Scientist: The target is a PqqD family protein from a Gemmatimonadota bacterium: MPGETTYTIPDEVLTAQLEGEAVLLDLQTKRYYRLNATAARIWKGVEDRLEPNQIVSALMEEFTVAQTTAQAETERTLRDLRARGLLT

The starting nanobody, numbered sequentially along its chain, is: QVQLVESGGGLVQAGDSLRLSCAASGLTISDYIMGWFRQAPGREREFVASIFSSGASLYGTDSVKGRFAISRDNAKNTMYLQMNSLKPEDTAVYYCAAAKDVDDIGEFDYWGQGTQVTVSS

Folding the sequences together gives this model.
Amino acid sequence: MPGETTYTIPDEVLTAQLEGEAVLLDLQTKRYYRLNATAARIWKGVEDRLEPNQIVSALMEEFTVAQTTAQAETERTLRDLRARGLLT
Amino acid sequence: QVQLVESGGGLVQAGDSLRLSCAASGLTISDYIMGWFRQAPGREREFVASIFSSGASLYGTDSVKGRFAISRDNAKNTMYLQMNSLKPEDTAVYYCAAAKDVDDIGEFDYWGQGTQVTVSS
């Protein structure tokens, strides 16, 4: 099976997370981001060291979405976060 | 074109209240995630509170939860931060900021110039 990718949150990225949404503070770049409910849940999964397939399962449990939709959202969001330097 | 202007800061005593205002022009605040951040001397800027386009609120640390309340008046295109039971550790420059509410991840691109809040014991 394909190797599982582990995403890591850099030490300089701080999270203010409350009740389904989040604000990220990147102290290195001095940029600040808002995550909507879906992105915040994916981010929480990374904070909890879940693998991407575990994050997909958590989205399906919390939201009424098909597996293929949850997988696509997870992959897109993780890719976007990494492209912004918020994940390594 | 976009301008965010904070007001309402000042010097107060511990236990006092203040209400900060953020008047916006060049954007419609009900279409944005509006936020308050603060920065004390020698510290990193920190998140205080935000109000989303839905009207839902998010608060930063537990220490500000319950003492601060974010709100907005869409007709005046103005956001507020009501700060009660102020403590010396609330001393900081307070900034308002805005992020577009159209993507899963939105950057706070617009910032005011800040208003000073000083709380003496």
């Amino acid at each position: 099976m394909p190797g599982e990718t582990t995403y890591t949150i850099p030490d300089e990225v701080l999270t203010a997370q409350l009740e389904g949404e989040a604000v990220l503070l990147d102290l290195q770049t001095k940029r600040y981001y808002r995550l909507n409910a879906t992105a915040a849940r994916i981010w929480k999964g990374v904070e909890d060291r879940l693998e991407p397939n575990q994050i997909v399962s958590a989205l399906m449990e919390e939201f009424t979405v098909a597996q293929t939709t949850a997988q696509a959202e997870t992959e897109r969001t993780l890719r976007d976060l990494r492209a912004r330097g918020l994940l390594t | 074109q976009v301008q965010l202007v904070e007001s309402g800061g000042g010097l107060v005593q511990a236990g006092d209240s203040l209400r900060l205002s953020c008047a916006a022009s060049g954007l419609t605040i009900s279409d944005y995630i509006m936020g308050w951040f603060r920065q004390a001397p020698g510290r990193e800027r920190e998140f205080v509170a935000s109000i989303f386009s839905s009207g839902a609120s998010l608060y930063g640390t537990d220490s500000v939860k319950g003492r601060f309340a974010i709100s907005r008046d869409n007709a005046k295109n103005t956001m507020y931060l009501q700060m009660n039971s102020l403590k010396p550790e609330d001393t900081a420059v307070y900034y308002c900021a805005a992020a577009k509410d159209v993507d899963d991840i939105g950057e706070f691109d617009y910032w005011g110039q800040g208003t000073q809040v000083t709380v003496s014991s």

Colleague: All structures and binding changes here are computed predictions, not measurements.

Scientist: How does predicted binding shift, if at all, with G106D in the binder?

Colleague: It shifts upward. This CDR3 position already makes a backbone hydrogen bond with the target's R34. Aspartate keeps it and adds a salt bridge to the same arginine, which may contribute to the gain. This candidate becomes the template.

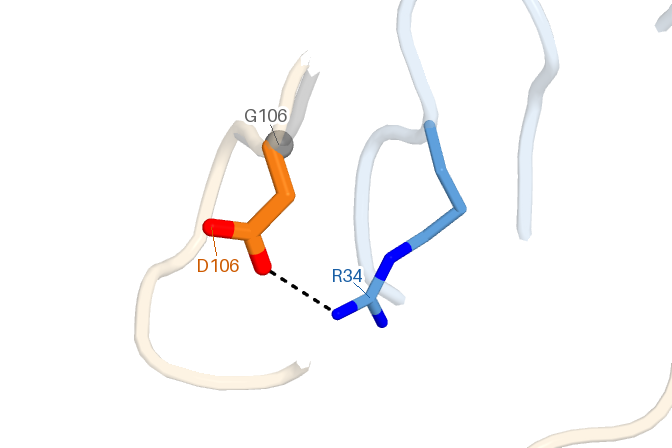
G106D beside target R34, with the old side chain gray, the new one orange and target residues blue. Throughout, dashed lines are the polar contacts of just the one model drawn; a bond that most other predictions lack is treated as absent in the text.

Scientist: Are I105Y and D106G together expected to let the binder engage more strongly?

Colleague: No, far less strongly, and no reliable pose emerges. The template's I105, in CDR3, nestles among target Y33, L35, D80, L81 and R84, between a strand and a helix. Glycine at 106 merely restores the starting residue, so I suspect the tyrosine is too bulky. The template stays.

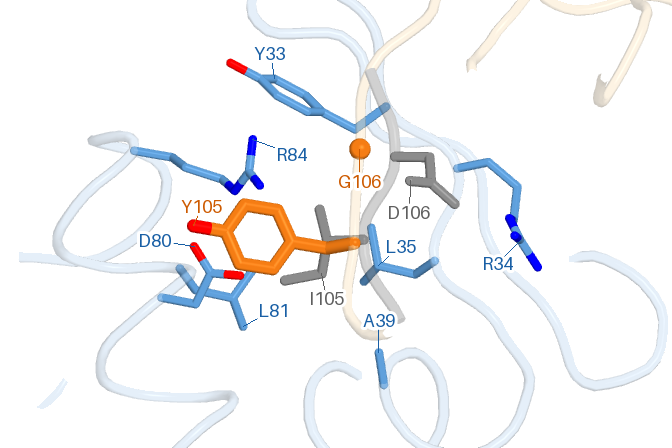
I105Y and D106G laid onto the template's pose, near target Y33, R34, L35, D80, L81 and R84.

Scientist: Is predicted binding preserved with E107I and F108W?

Colleague: No, it's greatly reduced, and the model cannot place the binder with confidence. In the template's CDR3, E107 forms a salt bridge with target R31, while F108 lies against target Y32, Y33 and R34. Isoleucine cannot pair with that charge and tryptophan needs more room, so either could be responsible.

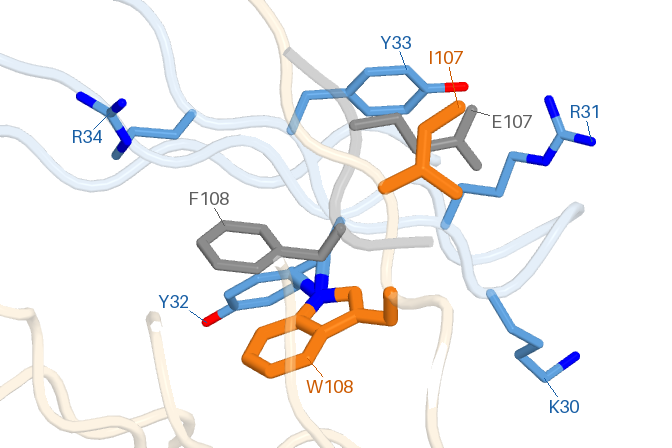
E107I and F108W with target K30, R31, Y32, Y33 and R34.

Scientist: I'm deciding whether to order I105F. Is it predicted to bind better or worse than the template?

Colleague: Much worse, with no dependable pose. Here the substitution at 105 stands alone. Phenylalanine is hydrophobic like isoleucine, so the pocket around target L35 and L81 seems to demand a particular shape, which a broad, rigid ring lacks.

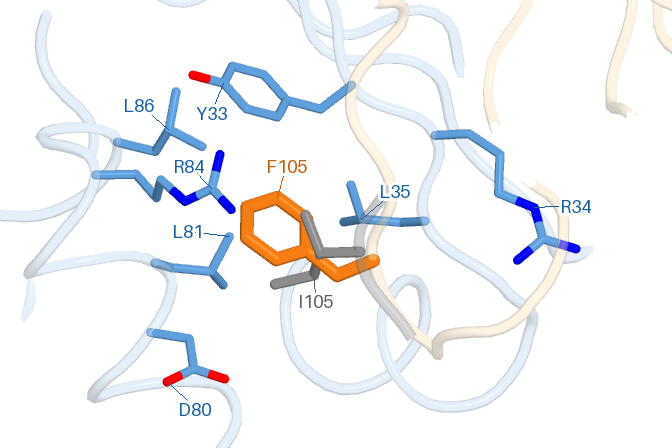
I105F among target Y33, L35, D80, L81, R84 and L86.

Scientist: Does pairing I105L with F108Y reduce the predicted affinity?

Colleague: Yes, sharply, and the pose becomes uncertain. Both look conservative, but leucine moves the side chain's branch point within the pocket, and tyrosine adds a hydroxyl to the ring resting on the target's Y32 to R34 strand. Their effects can't be separated here.

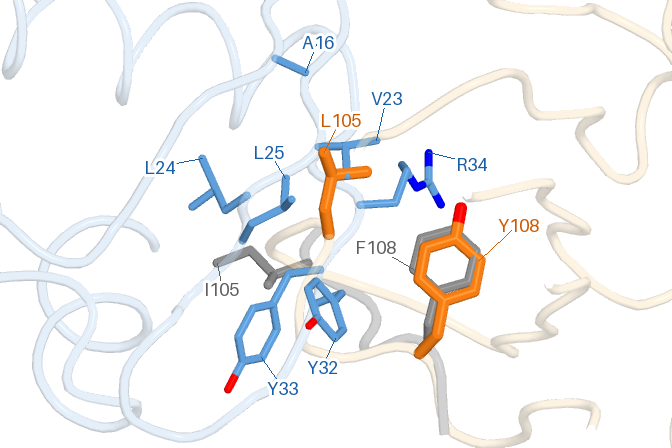
I105L and F108Y laid onto the template's pose, near target V23, L25, Y32, Y33 and R34.

Scientist: Which way does modelled binding move with I33Y and D104L?

Colleague: Steeply downward, leaving no trustworthy pose. The template's I33, in CDR1, leans on target R34. Its D104, in CDR3, hydrogen bonds with target N36 and forms a salt bridge with target R76. Leucine cannot make those polar side-chain contacts, and tyrosine may crowd the arginine beside position 33.

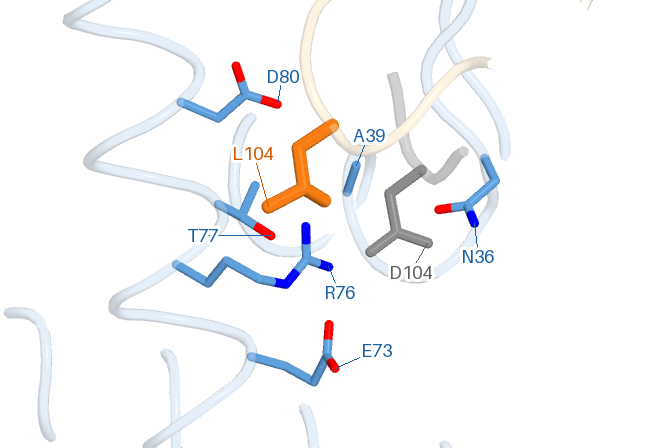
D104L laid onto the template's pose, near target N36, E73, R76, T77 and D80.

Scientist: Should we expect stronger engagement from F108V?

Colleague: No, much weaker, and the binder finds no convincing position. The template's F108 spans three target residues and makes a backbone hydrogen bond with one of them, Y32. Valine could in principle keep that bond but covers far less surface, which suggests that the ring itself matters.

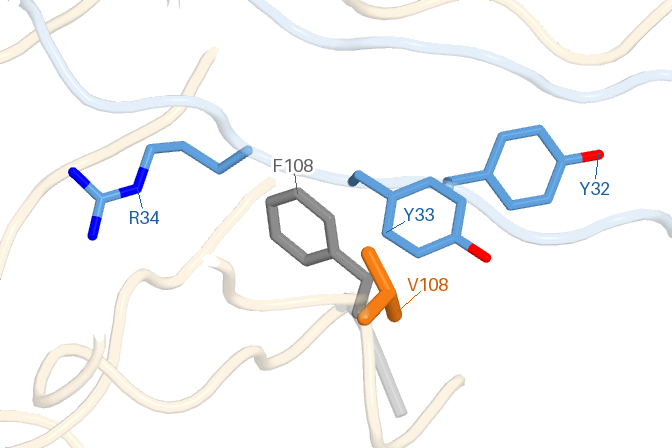
F108V laid onto the template's pose, beside target Y32, Y33 and R34.

Scientist: Does binding hold up in the model with D103F and I105Y?

Colleague: No, it falls a long way, again without a reliable pose. The template's D103, in CDR3, only grazes target R34 and N36, so it has little direct contact to lose. Another ring at 105 is the likelier cause, given I105F, though D103F could also disturb the loop.

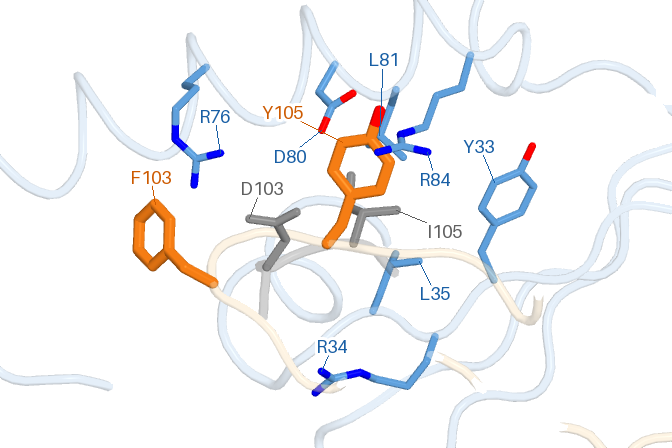
D103F and I105Y laid onto the template's pose, near target Y33, R34, L35, R76, D80, L81 and R84.

Scientist: Would L58E with Y59D be predicted to bind better or worse than the template?

Colleague: Much better. In CDR2, L58 rests on target L18. Glutamate keeps that contact, reaches target E19 and hydrogen bonds to its backbone, despite their like charges. Position 59 just brushes target L18 before and after, and the binder's F108 gains contact with target V23. The new hold on the target's loop may help, but neither substitution is tested alone. Both enter the template.

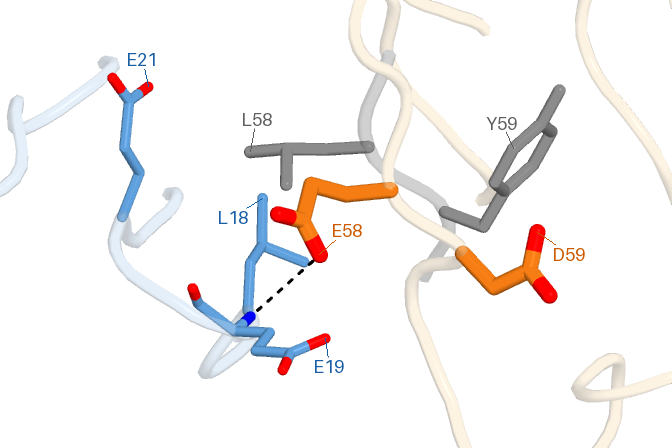
L58E and Y59D beside target L18, E19 and E21.

Scientist: Do D101T and I105L lower the computed affinity?

Colleague: Yes, substantially. The template's D101, in CDR3, forms a salt bridge with target R34, whereas neutral threonine scarcely reaches it. Leucine stays in the pocket but loses contact with target D80. The missing charge pair and the altered fit could both contribute.

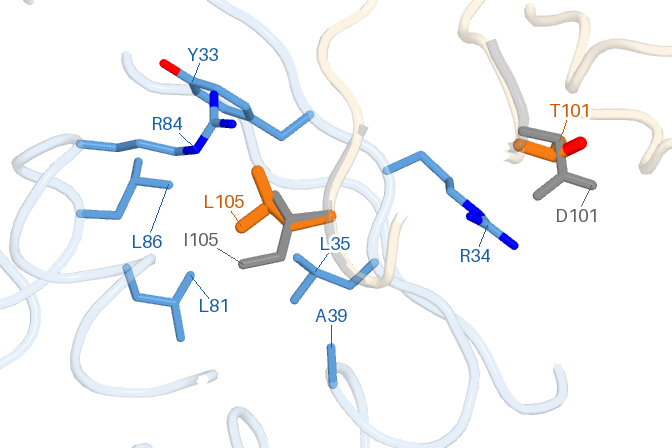
D101T and I105L with target Y33, R34, L35, L81 and R84.

Scientist: What happens to predicted binding when D101T comes with F108Y?

Colleague: It drops heavily. The binder adopts a different pose, in which neither new residue keeps a consistent hold on the target. Gone are D101's salt bridge to target R34 and F108's contacts with target V23 and Y32 through R34. Either substitution could drive the shift.

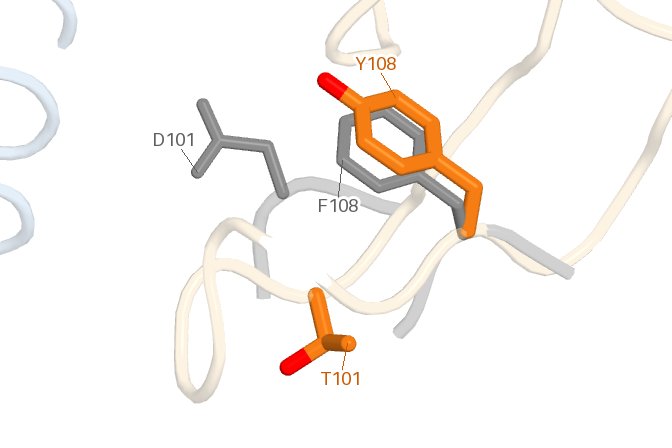
D101T and F108Y, with the old binder laid onto the new pose and no target residue near enough to draw.

Scientist: Will D106K and F108K strengthen engagement in the model?

Colleague: No, they weaken it greatly, and no pose is well supported. Lysine at 106 replaces a partner for target R34 with a like charge. At 108 it replaces a ring on a largely hydrophobic patch with a flexible, charged chain. Both seem ill suited to this strand.

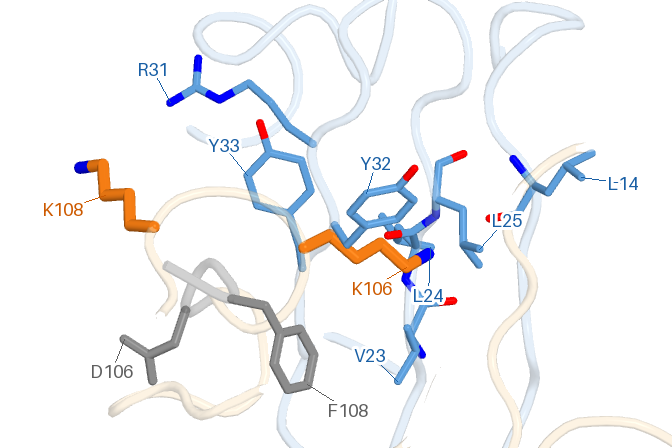
D106K and F108K laid onto the template's pose, near target V23, L25, R31, Y32 and Y33.

Scientist: Is binding expected to be preserved with D104S and D106E?

Colleague: Yes, essentially preserved. Serine keeps the backbone hydrogen bond with target N36 but loses the other contacts there, and its link to target R76 becomes a hydrogen bond. It also removes a like charge near target E73, which may compensate. Glutamate at 106 retains only the backbone bond to target R34, so that salt bridge appears dispensable. The template is unchanged.

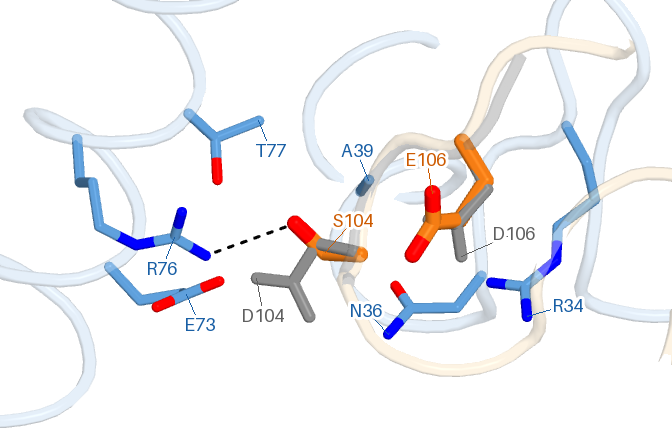
D104S and D106E with target R34, N36, E73 and R76.

Scientist: If I order F52I with D106E, is the prediction better or worse than for the template?

Colleague: Better. In CDR2, F52 lies against target E21, while isoleucine only skims target E21 and R34. Position 106 again keeps its backbone bond and loses its salt bridge. The binder's F108 also leaves target V23, and its E58 comes near the like-charged target E21. These contacts don't explain the gain. Both substitutions are carried into the template.

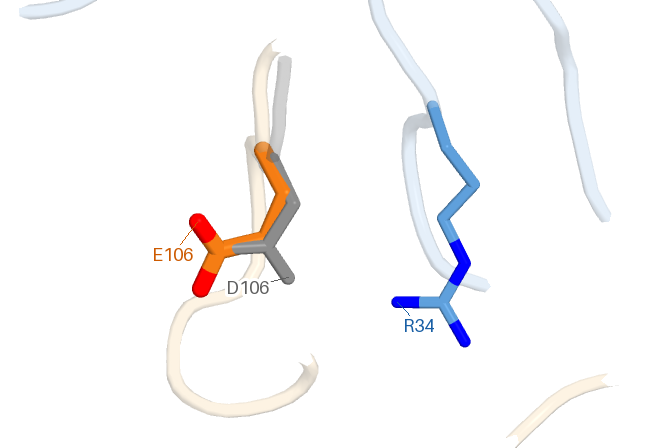
D106E beside target R34.

Scientist: Do D104T and I105D cost any predicted affinity?

Colleague: Yes, a great deal, and the pose is no longer credible. Threonine alters the side chain that meets target N36. Aspartate at 105 would put a charge against target L35 and L81, close to the acidic target D80, which looks the more damaging change.

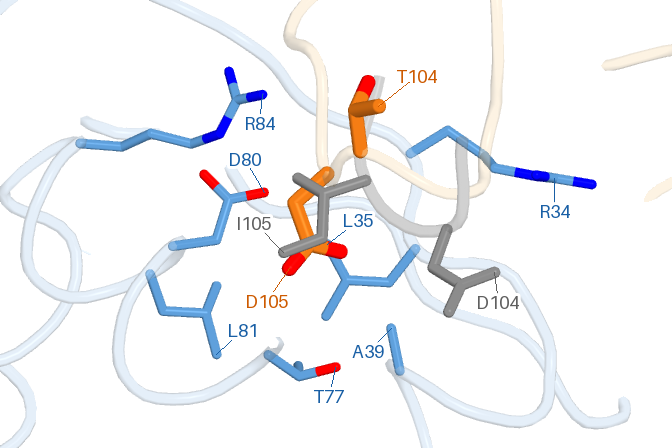
D104T and I105D laid onto the template's pose, near target L35, T77, D80, L81 and R84.

Scientist: And how does modelled binding shift with D104T and I105L?

Colleague: Downward. Threonine keeps the backbone bond and packing with target N36, but trades the other hydrogen bond there for one to target R76. Leucine touches the same pocket residues as isoleucine. The binder's D103 gains a salt bridge with target R76 while nearing the like-charged target D80. No contact clearly explains the loss, but with threonine in both candidates, leucine seems to suit 105 better than aspartate. The template stays.

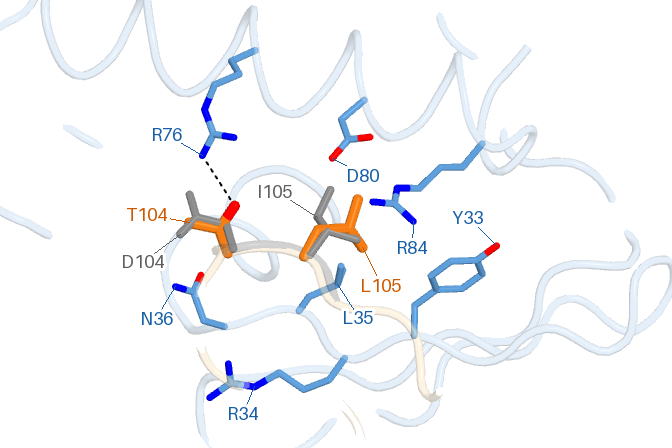
D104T and I105L with target Y33, L35, N36, R76, D80 and R84.

Scientist: Are D101K and E106W predicted to make the binder engage more strongly?

Colleague: No, far less strongly. Lysine reverses the charge at 101, losing the salt bridge to target R34 and any lasting target contact. Tryptophan keeps the backbone bond at 106 and adds packing against target R34 and N36. I suspect the charge reversal, though the tryptophan could also be costly.

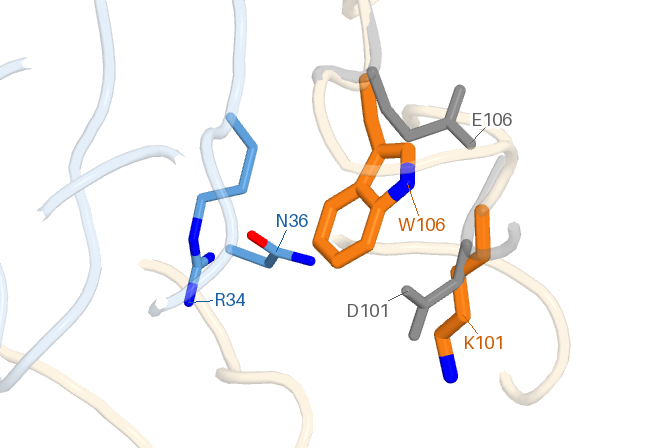
D101K and E106W with target R34 and N36.

Scientist: Which design comes out best overall?

Colleague: The one carrying F52I, L58E, Y59D and G106E relative to the start. It has a confidently modelled interface and is predicted to bind much better than the starting nanobody: QVQLVESGGGLVQAGDSLRLSCAASGLTISDYIMGWFRQAPGREREFVASIISSGASEDGTDSVKGRFAISRDNAKNTMYLQMNSLKPEDTAVYYCAAAKDVDDIEEFDYWGQGTQVTVSS

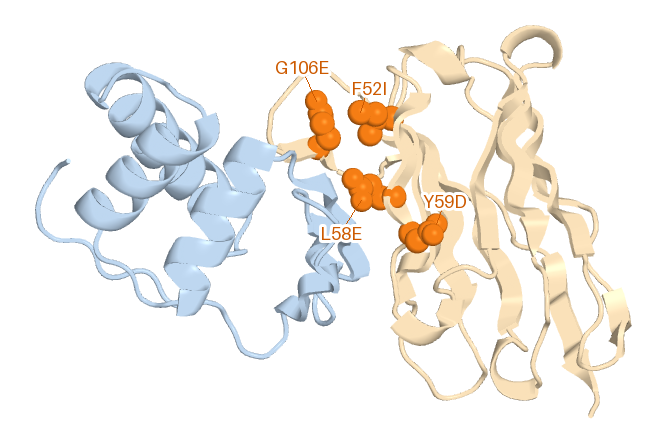
The final complex, with the target pale blue, the binder pale orange and side chains that differ from the start as orange spheres.

Scientist: So what does this target want from a binder?

Colleague: The predictions favor a CDR3 that runs along the target's Y32 to N36 stretch, with backbone hydrogen bonds from binder positions 104, 106 and 108. They favor isoleucine at 105, in the pocket by target L35 and L81, and phenylalanine at 108. Acidic residues at binder 101 and 107 complement target R34 and R31, though neither is changed alone. Aspartate or glutamate suits 106, and a small polar residue appears to suit 104.

Outside CDR3, they favor E58 with D59 by the target's L18 and E19 loop, and I52 alongside E106. The binder's framework residues F37, R45, F47 and W111 cover the surface around target V23 and Y32, and its E44 pairs with target K30, but these positions are untested.

The clearest things to avoid are a ring at binder 105 and a small side chain at 108. Every candidate that replaces I105, F108 or D101 is predicted to bind worse, even when the substitution looks conservative, as are both that bring a lysine toward target R34.